# Antibody Fv design against a Streptomyces acyl carrier protein

Target sequence: MDADDALEYIRTTLADLLAEVLHMDAGQLDHHLRLDHYGMDSLMAAQVLVTVHQRYGIDIPPMELLCSNGTIDDLARILYVRLGLAGQSSSAAPAGVPAQASEEKEPETASARPVA

Starting Fv, numbered sequentially along each chain: VH: DVQLQESGPSLVKPSQTLSLTCSVTGDSITREYWSWIRKFPGNRLEYMGYVSNSGGADYNPSLKSRISITRDTSKNQYYLDLNSVTTEDTATYYCANISLDYWGQGTLVTVSA VL: DIVLTQSPATLSVTPGNSVSLSCRASQSISDVLHWYQQKSHESPRLLIKYASLLESGIPSRFRGRGRGTRFRLSINSVETEDFGMYFCQQSYSLPLTFGGGTKLEIK

This is the structural model for those sequences.
């Protein structure tokens, strides 16, 4: 699964959750529009963040969300990274071996060999 | 395609107000929050603040007594006013959205007597 | 304010070699650290969000990692178009802050 597919899955899942909290149809939500545009207040935001914690085990402090774009897209990107999915997709890691994920190596010396 | 373009004076005298406009094309400014950032000589970047989709603003505390960020939704523009400038306010000024994915080209403003 | 300290200030490299740039935060910022490239006379260009998420259209030779206070940007097999300034930026709390930059230059 490539990064775009995983992000889209998370965006869709979040849109469904938010549609329930906002009493809207998920198709009405623009993923690039700030959620406070739809009338989301601090109680609704807290409910969403509690549900995210319950479903994914991920905490997103309200202050962090304020300092972001405050959109479904940005929330999905935060979750994508915190679930450990970033850098795992085979679409971004040609790395010659149909191969495997790691932290960080010292700079490679003039090598054409793929990095896992 | 969203495009941002800064405009305003390139030279401002000390103690005056620096006033810049960001013109946004390709989308409505009511859909996002919008920022001003400046880059000093020597490559130091400073976030100045933002205006929200409701017209409220929040500012870097270092500038709070001197800065105002406002908007005009009918013109699809937002503005920076920086009062009581000194030569230390000489910088390239950028407009950008809140996530800092879209930037204007920047405009150099020199504060000189 | 959260201070971001980048090192080295200048990094000289021969094209084809790999490099790693460092950004350290004065307090934990989780993974809310983003990387930008700025070439002469251009606006900053977003490369990586949330420490490790590569932006669309950015070559896969760019990779980011880190969490907490220590972050790195790696460029595998540097190409001539990669020379310029690199900045880290945090959006963990207001005010948003930038690192002092690393200049990547040809050796």
């Amino acid at each position: 699964m490539d990064a775009d597919d995983a992000l889209e899955y998370i965006r869709t899942t979040l849109a469904d959750l938010l549609a329930e909290v906002l009493h809207m149809d998920a198709g009405q939500l623009d993923h690039h529009l700030r959620l406070d545009h739809y009338g989301m207040d601090s109680l609704m935001a807290a409910q969403v963040l509690v549900t995210v914690h319950q479903r994914y085990g991920i905490d997103i402090p309200p202050m962090e969300l304020l300092c972001s774009n405050g959109t479904i897209d940005d929330l999905a990107r935060i979750l994508y990274v915190r679930l450990g999915l970033a850098g795992q997709s085979s679409s971004a890691a040609p790395a010659g071996v149909p191969a495997q994920a790691s932290e960080e190596k010292e700079p490679e010396t003039a090598s054409a060999r793929p990095v896992a | 395609d969203v495009q941002l373009q800064e405009s305003g004076p390139s030279l401002v005298k000390p103690s005056q107000t620096l006033s810049l406009t960001c013109s946004v094309t390709g989308d409505s400014i009511t859909r996002e929050y919008w920022s001003w950032i400046r880059k000093f000589p020597g490559n130091r970047l400073e976030y100045m603040g933002y205006v929200s989709n409701s017209g409220g603003a929040d500012y870097n505390p270092s500038l709070k007594s001197r800065i105002s960020i406002t908007r005009d939704t009918s013109k699809n523009q937002y503005y920076l006013d920086l009062n009581s400038v000194t030569t230390e306010d000489t910088a390239t000024y950028y407009c950008a959205n809140i996530s800092l994915d879209y930037w204007g080209q920047g405009t150099l403003v020199t504060v000189s007597a | 304010d959260i201070v971001l300290t980048q090192s080295p200030a200048t990094l000289s490299v021969t094209p084809g070699n790999s490099v790693s740039l460092s950004c350290r935060a004065s307090q934990s910022i989780s993974d809310v650290l983003h990387w930008y490239q700025q070439k002469s006379h251009e606006s900053p260009r977003l490369l990586i969000k949330y420490a490790s998420l590569l932006e669309s259209g950015i070559p896969s030779r760019f990779r980011g990692r880190g969490r907490g206070t220590r972050f790195r940007l790696s460029i595998n097999s540097v190409e001539t178009e990669d020379f310029g300034m690199y900045f880290c930026q945090q959006s963990y709390s207001l005010p948003l802050t930038f690192g002092g930059g690393t200049k990547l230059e040809i050796k």

All structures and binding effects described here came from calculation, not from experiment.

## Step 1: VL Ser30 to Gly

VL Ser30, in CDR-L1, made only glancing contact with the target's Arg82. Replacing it with Gly was predicted to impair binding, so the starting sequence remained the working design.

The variant could not be placed reliably on the target. Glycine removes the hydroxyl and makes the backbone more flexible, and either change may have unsettled the loop.

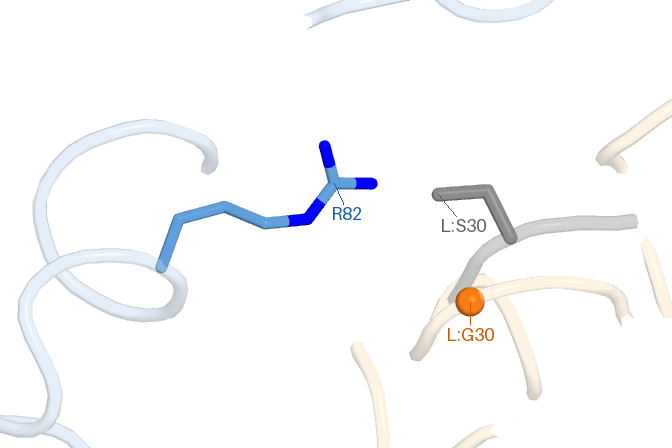
VL Ser30 to Gly beside the target's Arg82, with the old side chain in gray, the new one in orange and target residues in blue. Dashes in these pictures mark polar contacts in a single prediction; the text counts only contacts that most of the models share.

## Step 2: VH Tyr33 to Phe

In CDR-H1, VH Tyr33 lay against the target's Arg34 and hydrogen-bonded to Asp36. The calculation strongly disfavored Phe here, and Tyr stayed.

No dependable pose emerged. Phe keeps the ring but lacks the hydroxyl, which suggests that the bond to Asp36 was an important anchor and that the ring alone was not enough.

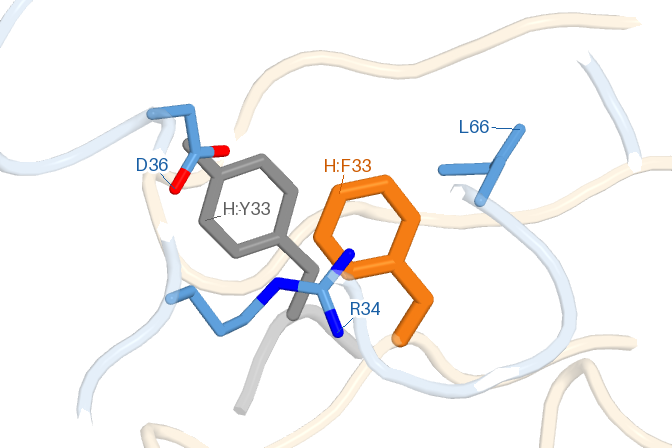
VH Tyr33 to Phe, with the target's Arg34, Asp36 and Leu66.

## Step 3: VL Ser52 to Tyr

VL Ser52, in CDR-L2, just reached the target's Val81 and Ala86. With Tyr in its place the modelled interaction got stronger, and this variant became the working design.

The new ring rested on both residues, probably covering nonpolar surface that serine was too small to bury. The pose also shifted, and VH Asn97 gained a hydrogen bond to the target's Asn69, so some of the benefit may have arisen there.

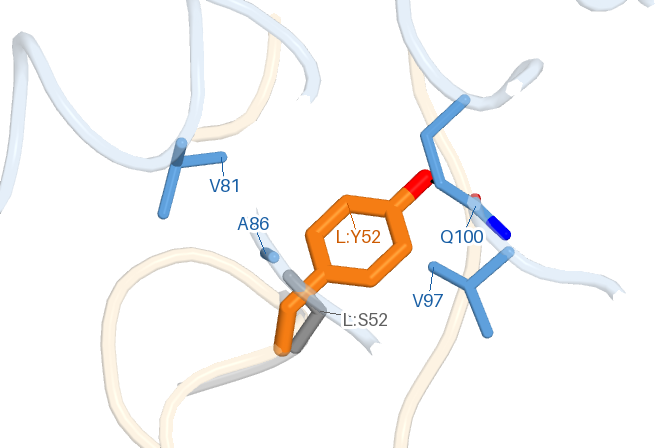
VL Ser52 to Tyr near the target's Val81 and Ala86, with the old binder superimposed on the new pose.

## Step 4: VL Tyr92 to Arg

VL Tyr92, in CDR-L3, packed against the target's Glu64. Substituting Arg was expected to hurt, and the working design kept Tyr.

Arg formed a salt bridge with Glu64, but it also brought positive charge close to the target's Arg82, and the Fv adopted a different pose. In this setting, the salt bridge apparently did not make up for the repulsion and the rearrangement.

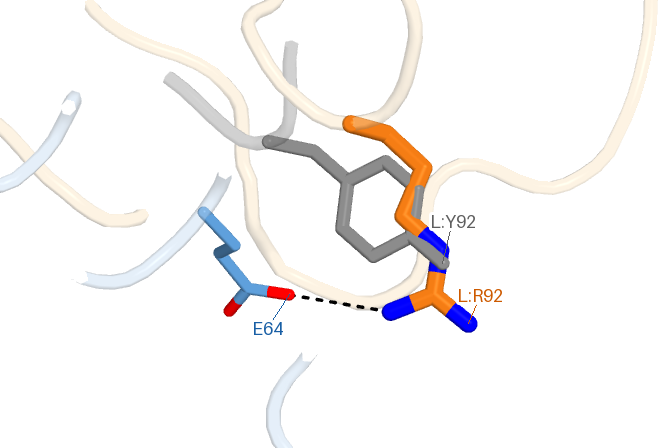
VL Tyr92 to Arg, with the target's Glu64.

## Step 5: VL Tyr52 to Asn

The tyrosine introduced at VL position 52 covered the target's Val81 and Ala86. Changing it to Asn made the Fv much less likely to bind, by the model, so Tyr was retained.

The position of the variant on the target was uncertain. Asn, like the original Ser, is small and polar, which supports the idea that this patch rewarded broad nonpolar contact.

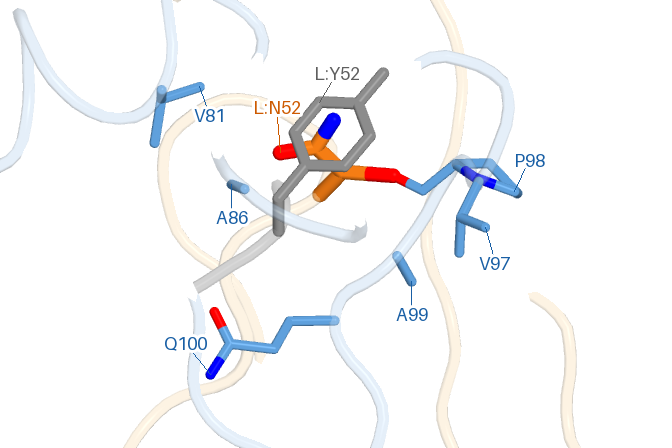
VL Tyr52 to Asn, with target residues including Val81 and Ala86.

## Step 6: VH Ser99 to Asn

VH Ser99, in CDR-H3, hydrogen-bonded to Asn69 in a target loop. Asn at this position was predicted to impair binding severely and was not carried forward.

The calculation did not settle on a convincing complex. Asn can also form hydrogen bonds, but its amide is bulkier and reaches farther than a serine hydroxyl, so it may not have fitted the space.

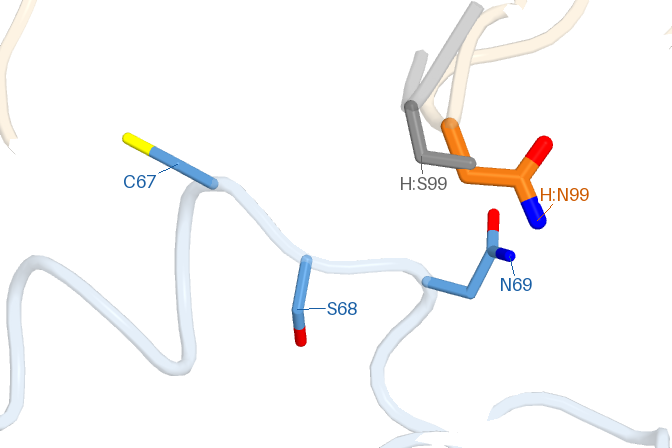
VH Ser99 to Asn near the target's Cys67, Ser68 and Asn69, with the variant superimposed on the earlier pose.

## Step 7: VH Ser99 to Thr

The same serine, with its bond to the target's Asn69, was next changed to Thr. The modelled interaction became much weaker, and Ser stayed.

Again there was no trustworthy pose. Thr keeps the hydroxyl and adds only a methyl group on a branched carbon. Taken with the Asn result, this suggests that the site had little room for anything larger than serine.

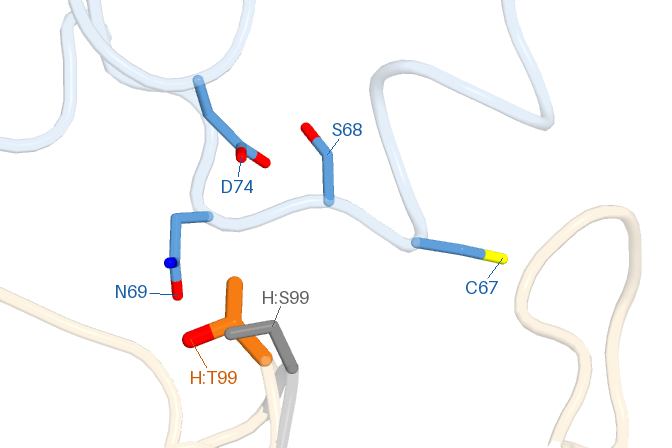
VH Ser99 to Thr near the target's Cys67, Ser68, Asn69 and Asp74, with the variant superimposed on the earlier pose.

## Step 8: VH Glu32 to Phe

VH Glu32, in CDR-H1, sat at the fringe of the target's Arg34 and Asn69. Phe was strongly favored by the calculation and joined VL Tyr52 in the working design.

The ring packed against Asn69, and the pose shifted. VH Arg31 gained a hydrogen bond to the backbone of the target's His32, and VL Tyr50 gained packing on Val81. Meanwhile, VH Asn53 lost its hydrogen bond to Asp36, VL Asp31 its packing on Arg82, and VL Lys49 its salt bridge with Asp74.

A poorly engaged charge had probably been traded for useful contact surface, although the overall reseating of the Fv may also have contributed.

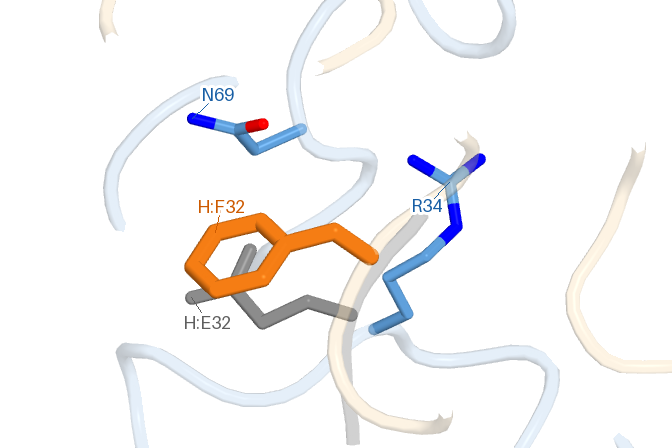
VH Glu32 to Phe, with the target's Arg34 and Asn69.

## Step 9: VL Val32 to Met

VL Val32, in CDR-L1, rested against the target's Glu64. Met was expected to hurt considerably, which left the working design unchanged.

Met still packed on Glu64, and in a shifted pose VH Tyr50 gained contact with the target's Leu66. These contacts did not explain the loss, though the longer, more flexible side chain may have fitted less well than compact valine.

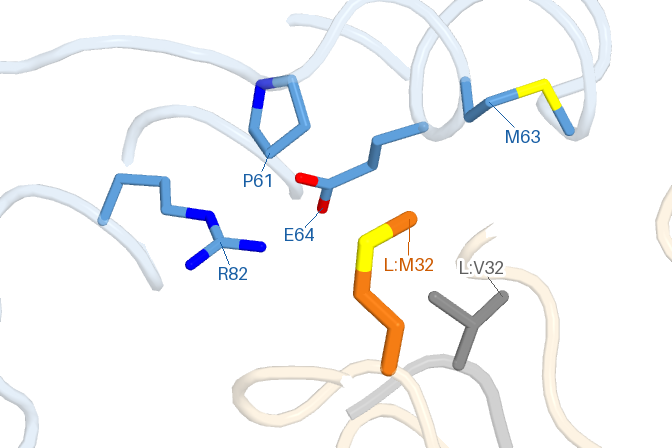
VL Val32 to Met, with the target's Pro61, Met63, Glu64 and Arg82.

## Step 10: VH Asn97 to Gly

VH Asn97, in CDR-H3, had formed a hydrogen bond to the target's Asn69 since step 3. By the model, the Gly variant was far less likely to bind, and it was dropped.

No well-defined complex was found. Removing the amide eliminated that bond, and the extra backbone freedom may have loosened a loop that also presented VH Ser99 to the target.

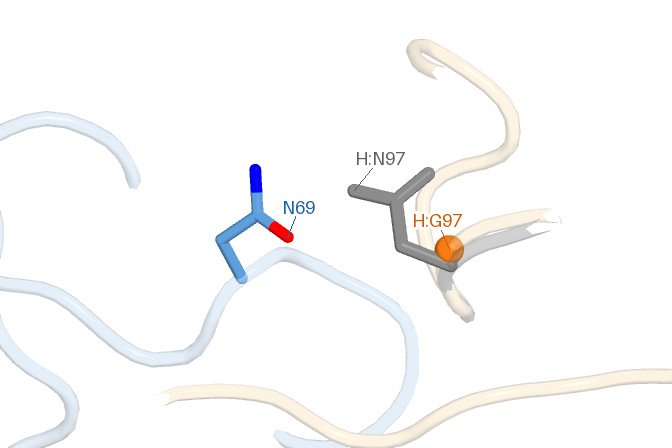
VH Asn97 to Gly beside the target's Asn69, with the variant superimposed on the earlier pose.

## Step 11: VH Asn53 to Thr

VH Asn53, in CDR-H2, now only brushed the target's Asp36. The substitution to Thr was heavily disfavored by the calculation, so Asn remained.

Yet Thr hydrogen-bonded to Asp36, VL Asp31 regained packing on Arg82, and VL Arg70 made contact with the target's Glu106. The contacts offered no explanation for the outcome, a reminder that an added hydrogen bond does not guarantee a better design.

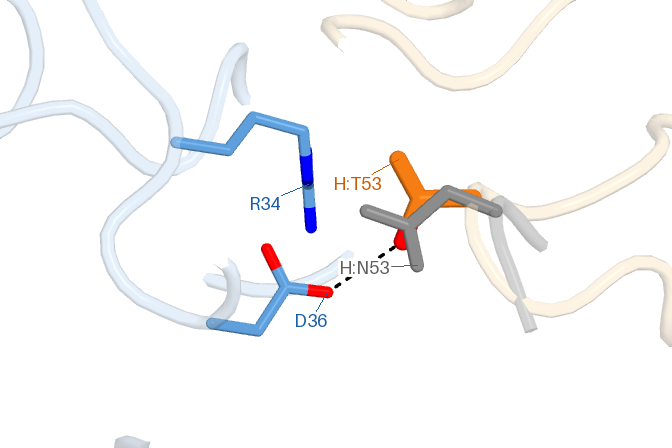
VH Asn53 to Thr, with the target's Arg34 and Asp36.

## Step 12: VL Tyr50 to Lys

VL Tyr50, in CDR-L2, lay across Arg77, Ile78 and Val81 on a target helix. With Lys there, the modelled interaction weakened sharply, and the working design kept Tyr.

The variant had no reliable placement. Lys probably could not replace the ring's broad contact with Ile78 and Val81, and its positive charge would have been near Arg77.

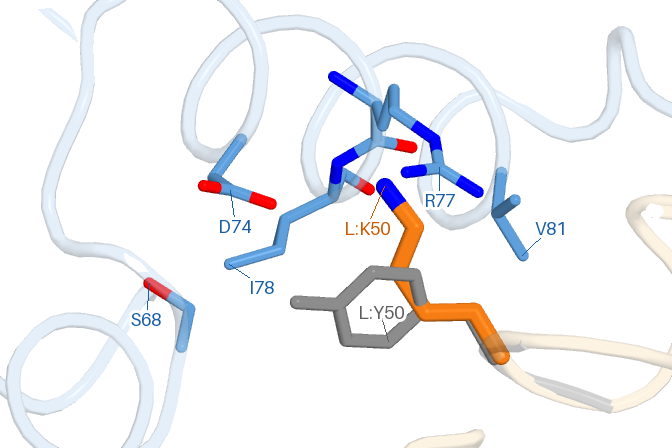
VL Tyr50 to Lys near the target's Asp74, Arg77, Ile78 and Val81, with the variant superimposed on the earlier pose.

## Step 13: VH Tyr33 to Asp

By this point VH Tyr33 packed on the target's Leu66 as well as Arg34, while still bonding to Asp36. Asp was predicted to impair binding greatly and was set aside.

The calculation gave no credible pose. Although Asp might in principle pair with Arg34, it removed the ring and the hydrogen-bond donor, and probably placed negative charge near Asp36.

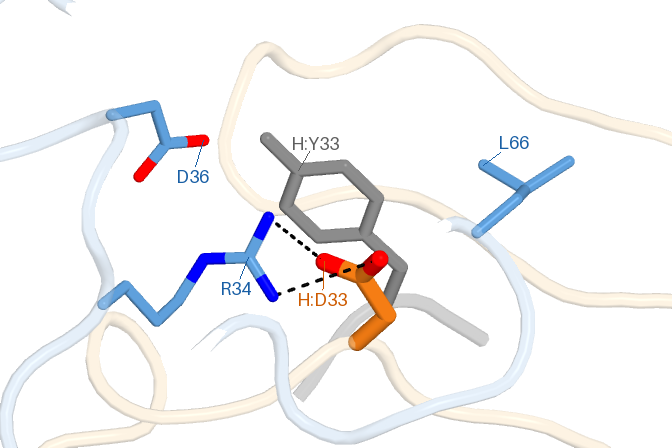
VH Tyr33 to Asp, with the target's Arg34, Asp36 and Leu66.

## Step 14: VL Leu96 to Ile

VL Leu96, in CDR-L3, packed against the target's Cys67. Its isomer Ile was disfavored by the calculation, and Leu was retained.

Ile kept no consistent contact with the target. The pose shifted, bringing VL Asp31 close to the like-charged Glu64. Since Ile branches nearer the backbone than Leu, shape probably mattered here as well as hydrophobicity.

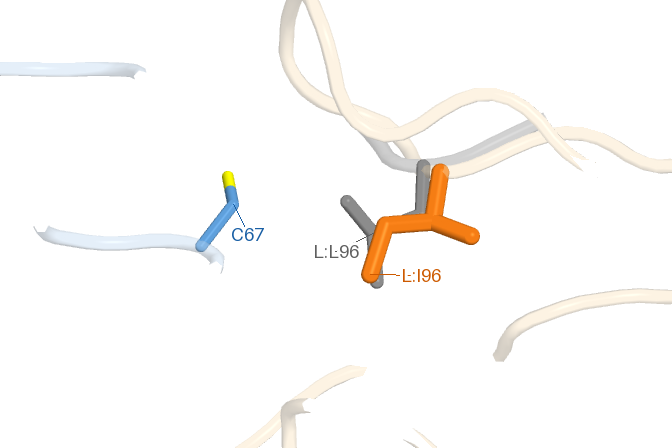
VL Leu96 to Ile, with the target's Cys67.

## Step 15: VH Tyr33 to Val

VH Tyr33, which touched the target's Arg34, Leu66 and Asp36, was then replaced with Val. This was expected to hurt a great deal, so Tyr stayed.

Val only grazed Arg34 and Leu66. As the pose shifted, VH Asn53 bonded to Asp36, but VH Phe32 lost its packing on Asn69 and VL Asp31 approached the negative Glu64. The Phe, Asp and Val results together suggest that this position needed both the ring and the hydroxyl.

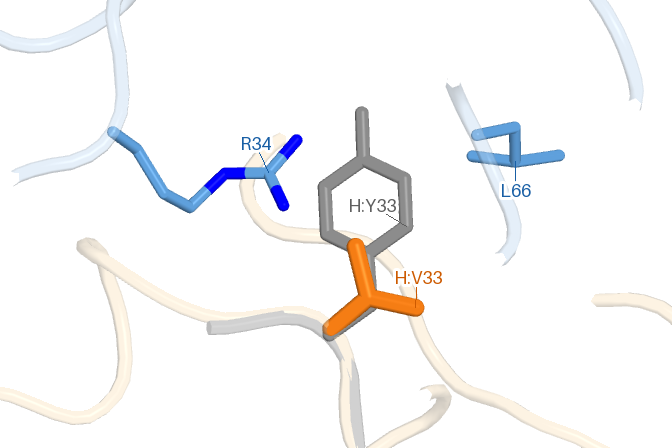
VH Tyr33 to Val near the target's Arg34 and Leu66, with the old binder superimposed on the new pose.

## Step 16: VL Tyr92 to Arg

In the working design, which now carried VH Phe32, VL Tyr92 made only marginal contact with the target's Met63 and Glu64. This time Arg was predicted to improve binding, and it was carried forward.

Arg packed on Glu64 and formed a salt bridge with it, despite again lying near Arg82. Unlike in step 4, the pose held, and the tyrosine had little packing to give up. The reseating in step 8 had probably changed the balance, showing how the same substitution can fare differently in a new background.

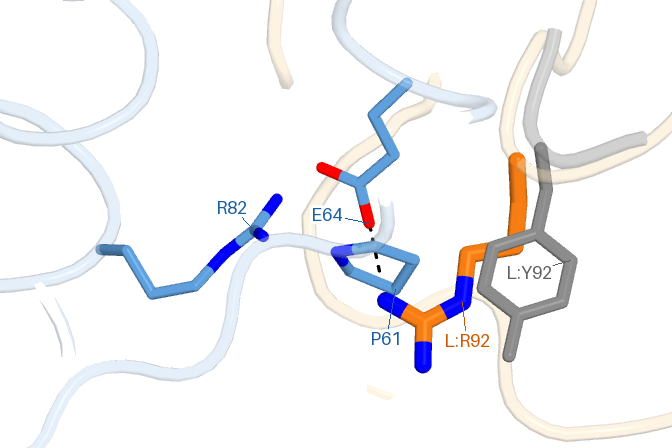
VL Tyr92 to Arg, with the target's Pro61, Glu64 and Arg82.

## Step 17: VH Asp101 to Thr

VH Asp101, in CDR-H3, hydrogen-bonded to the target's Asn69. Thr made the Fv less likely to bind, by the model, and was not adopted.

Thr was left only weakly in touch with Asn69. Its shorter, neutral side chain probably could not stand in for the carboxylate as a hydrogen-bond acceptor.

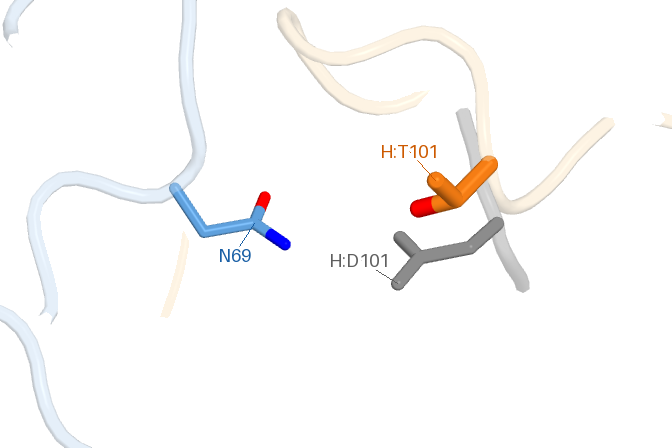
VH Asp101 to Thr, with the target's Asn69.

## The final design

The best design was the one from step 16, combining VL Ser52 to Tyr, VH Glu32 to Phe and VL Tyr92 to Arg. The calculation favored it strongly over the start and modelled its interface with confidence.

Final sequence: VH: DVQLQESGPSLVKPSQTLSLTCSVTGDSITRFYWSWIRKFPGNRLEYMGYVSNSGGADYNPSLKSRISITRDTSKNQYYLDLNSVTTEDTATYYCANISLDYWGQGTLVTVSA VL: DIVLTQSPATLSVTPGNSVSLSCRASQSISDVLHWYQQKSHESPRLLIKYAYLLESGIPSRFRGRGRGTRFRLSINSVETEDFGMYFCQQSRSLPLTFGGGTKLEIK

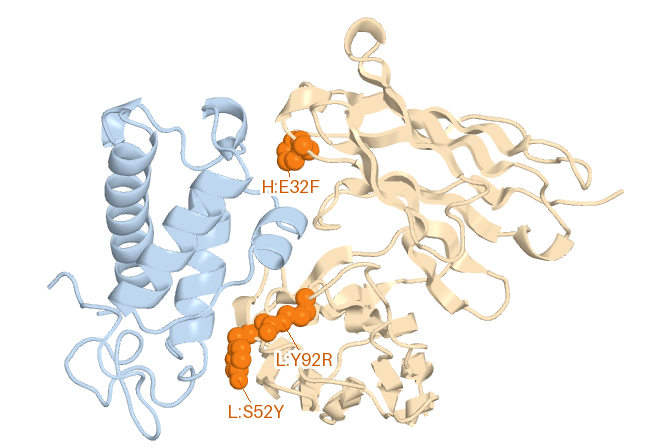
The whole final complex, with the target in pale blue, the binder in pale orange and the side chains that differ from the start as orange spheres.

## What this target wants from a binder

Around the target's Asn69, the predictions favored precisely sized hydrogen-bonding groups at VH Asn97, Ser99 and Asp101, with an aromatic ring at VH position 32. Beside Arg34, Asp36 and Leu66, they favored the ring and hydroxyl of VH Tyr33 over every alternative tried.

On the target's patch of Ile78, Val81 and Ala86, they favored the broad rings of VL Tyr50 and Tyr52. VL Leu96 suited Cys67, and compact VL Val32 suited the surface at Glu64. Arg at VL position 92 was favored as a partner for Glu64, but only with VH Phe32 present. The final model also paired VL Asp31 with Arg82 and VL Glu55 with Arg77, though neither was tested by substitution.

The predictions argued against glycine at VL position 30 or VH position 97, extra bulk at VH position 99, and replacing the interface rings with small or charged side chains. Even modest changes, such as Tyr to Phe, Ser to Thr and Leu to Ile, were disfavored at established contacts. The predicted gains all came from giving a weakly engaged position a side chain that could reach and complement the target.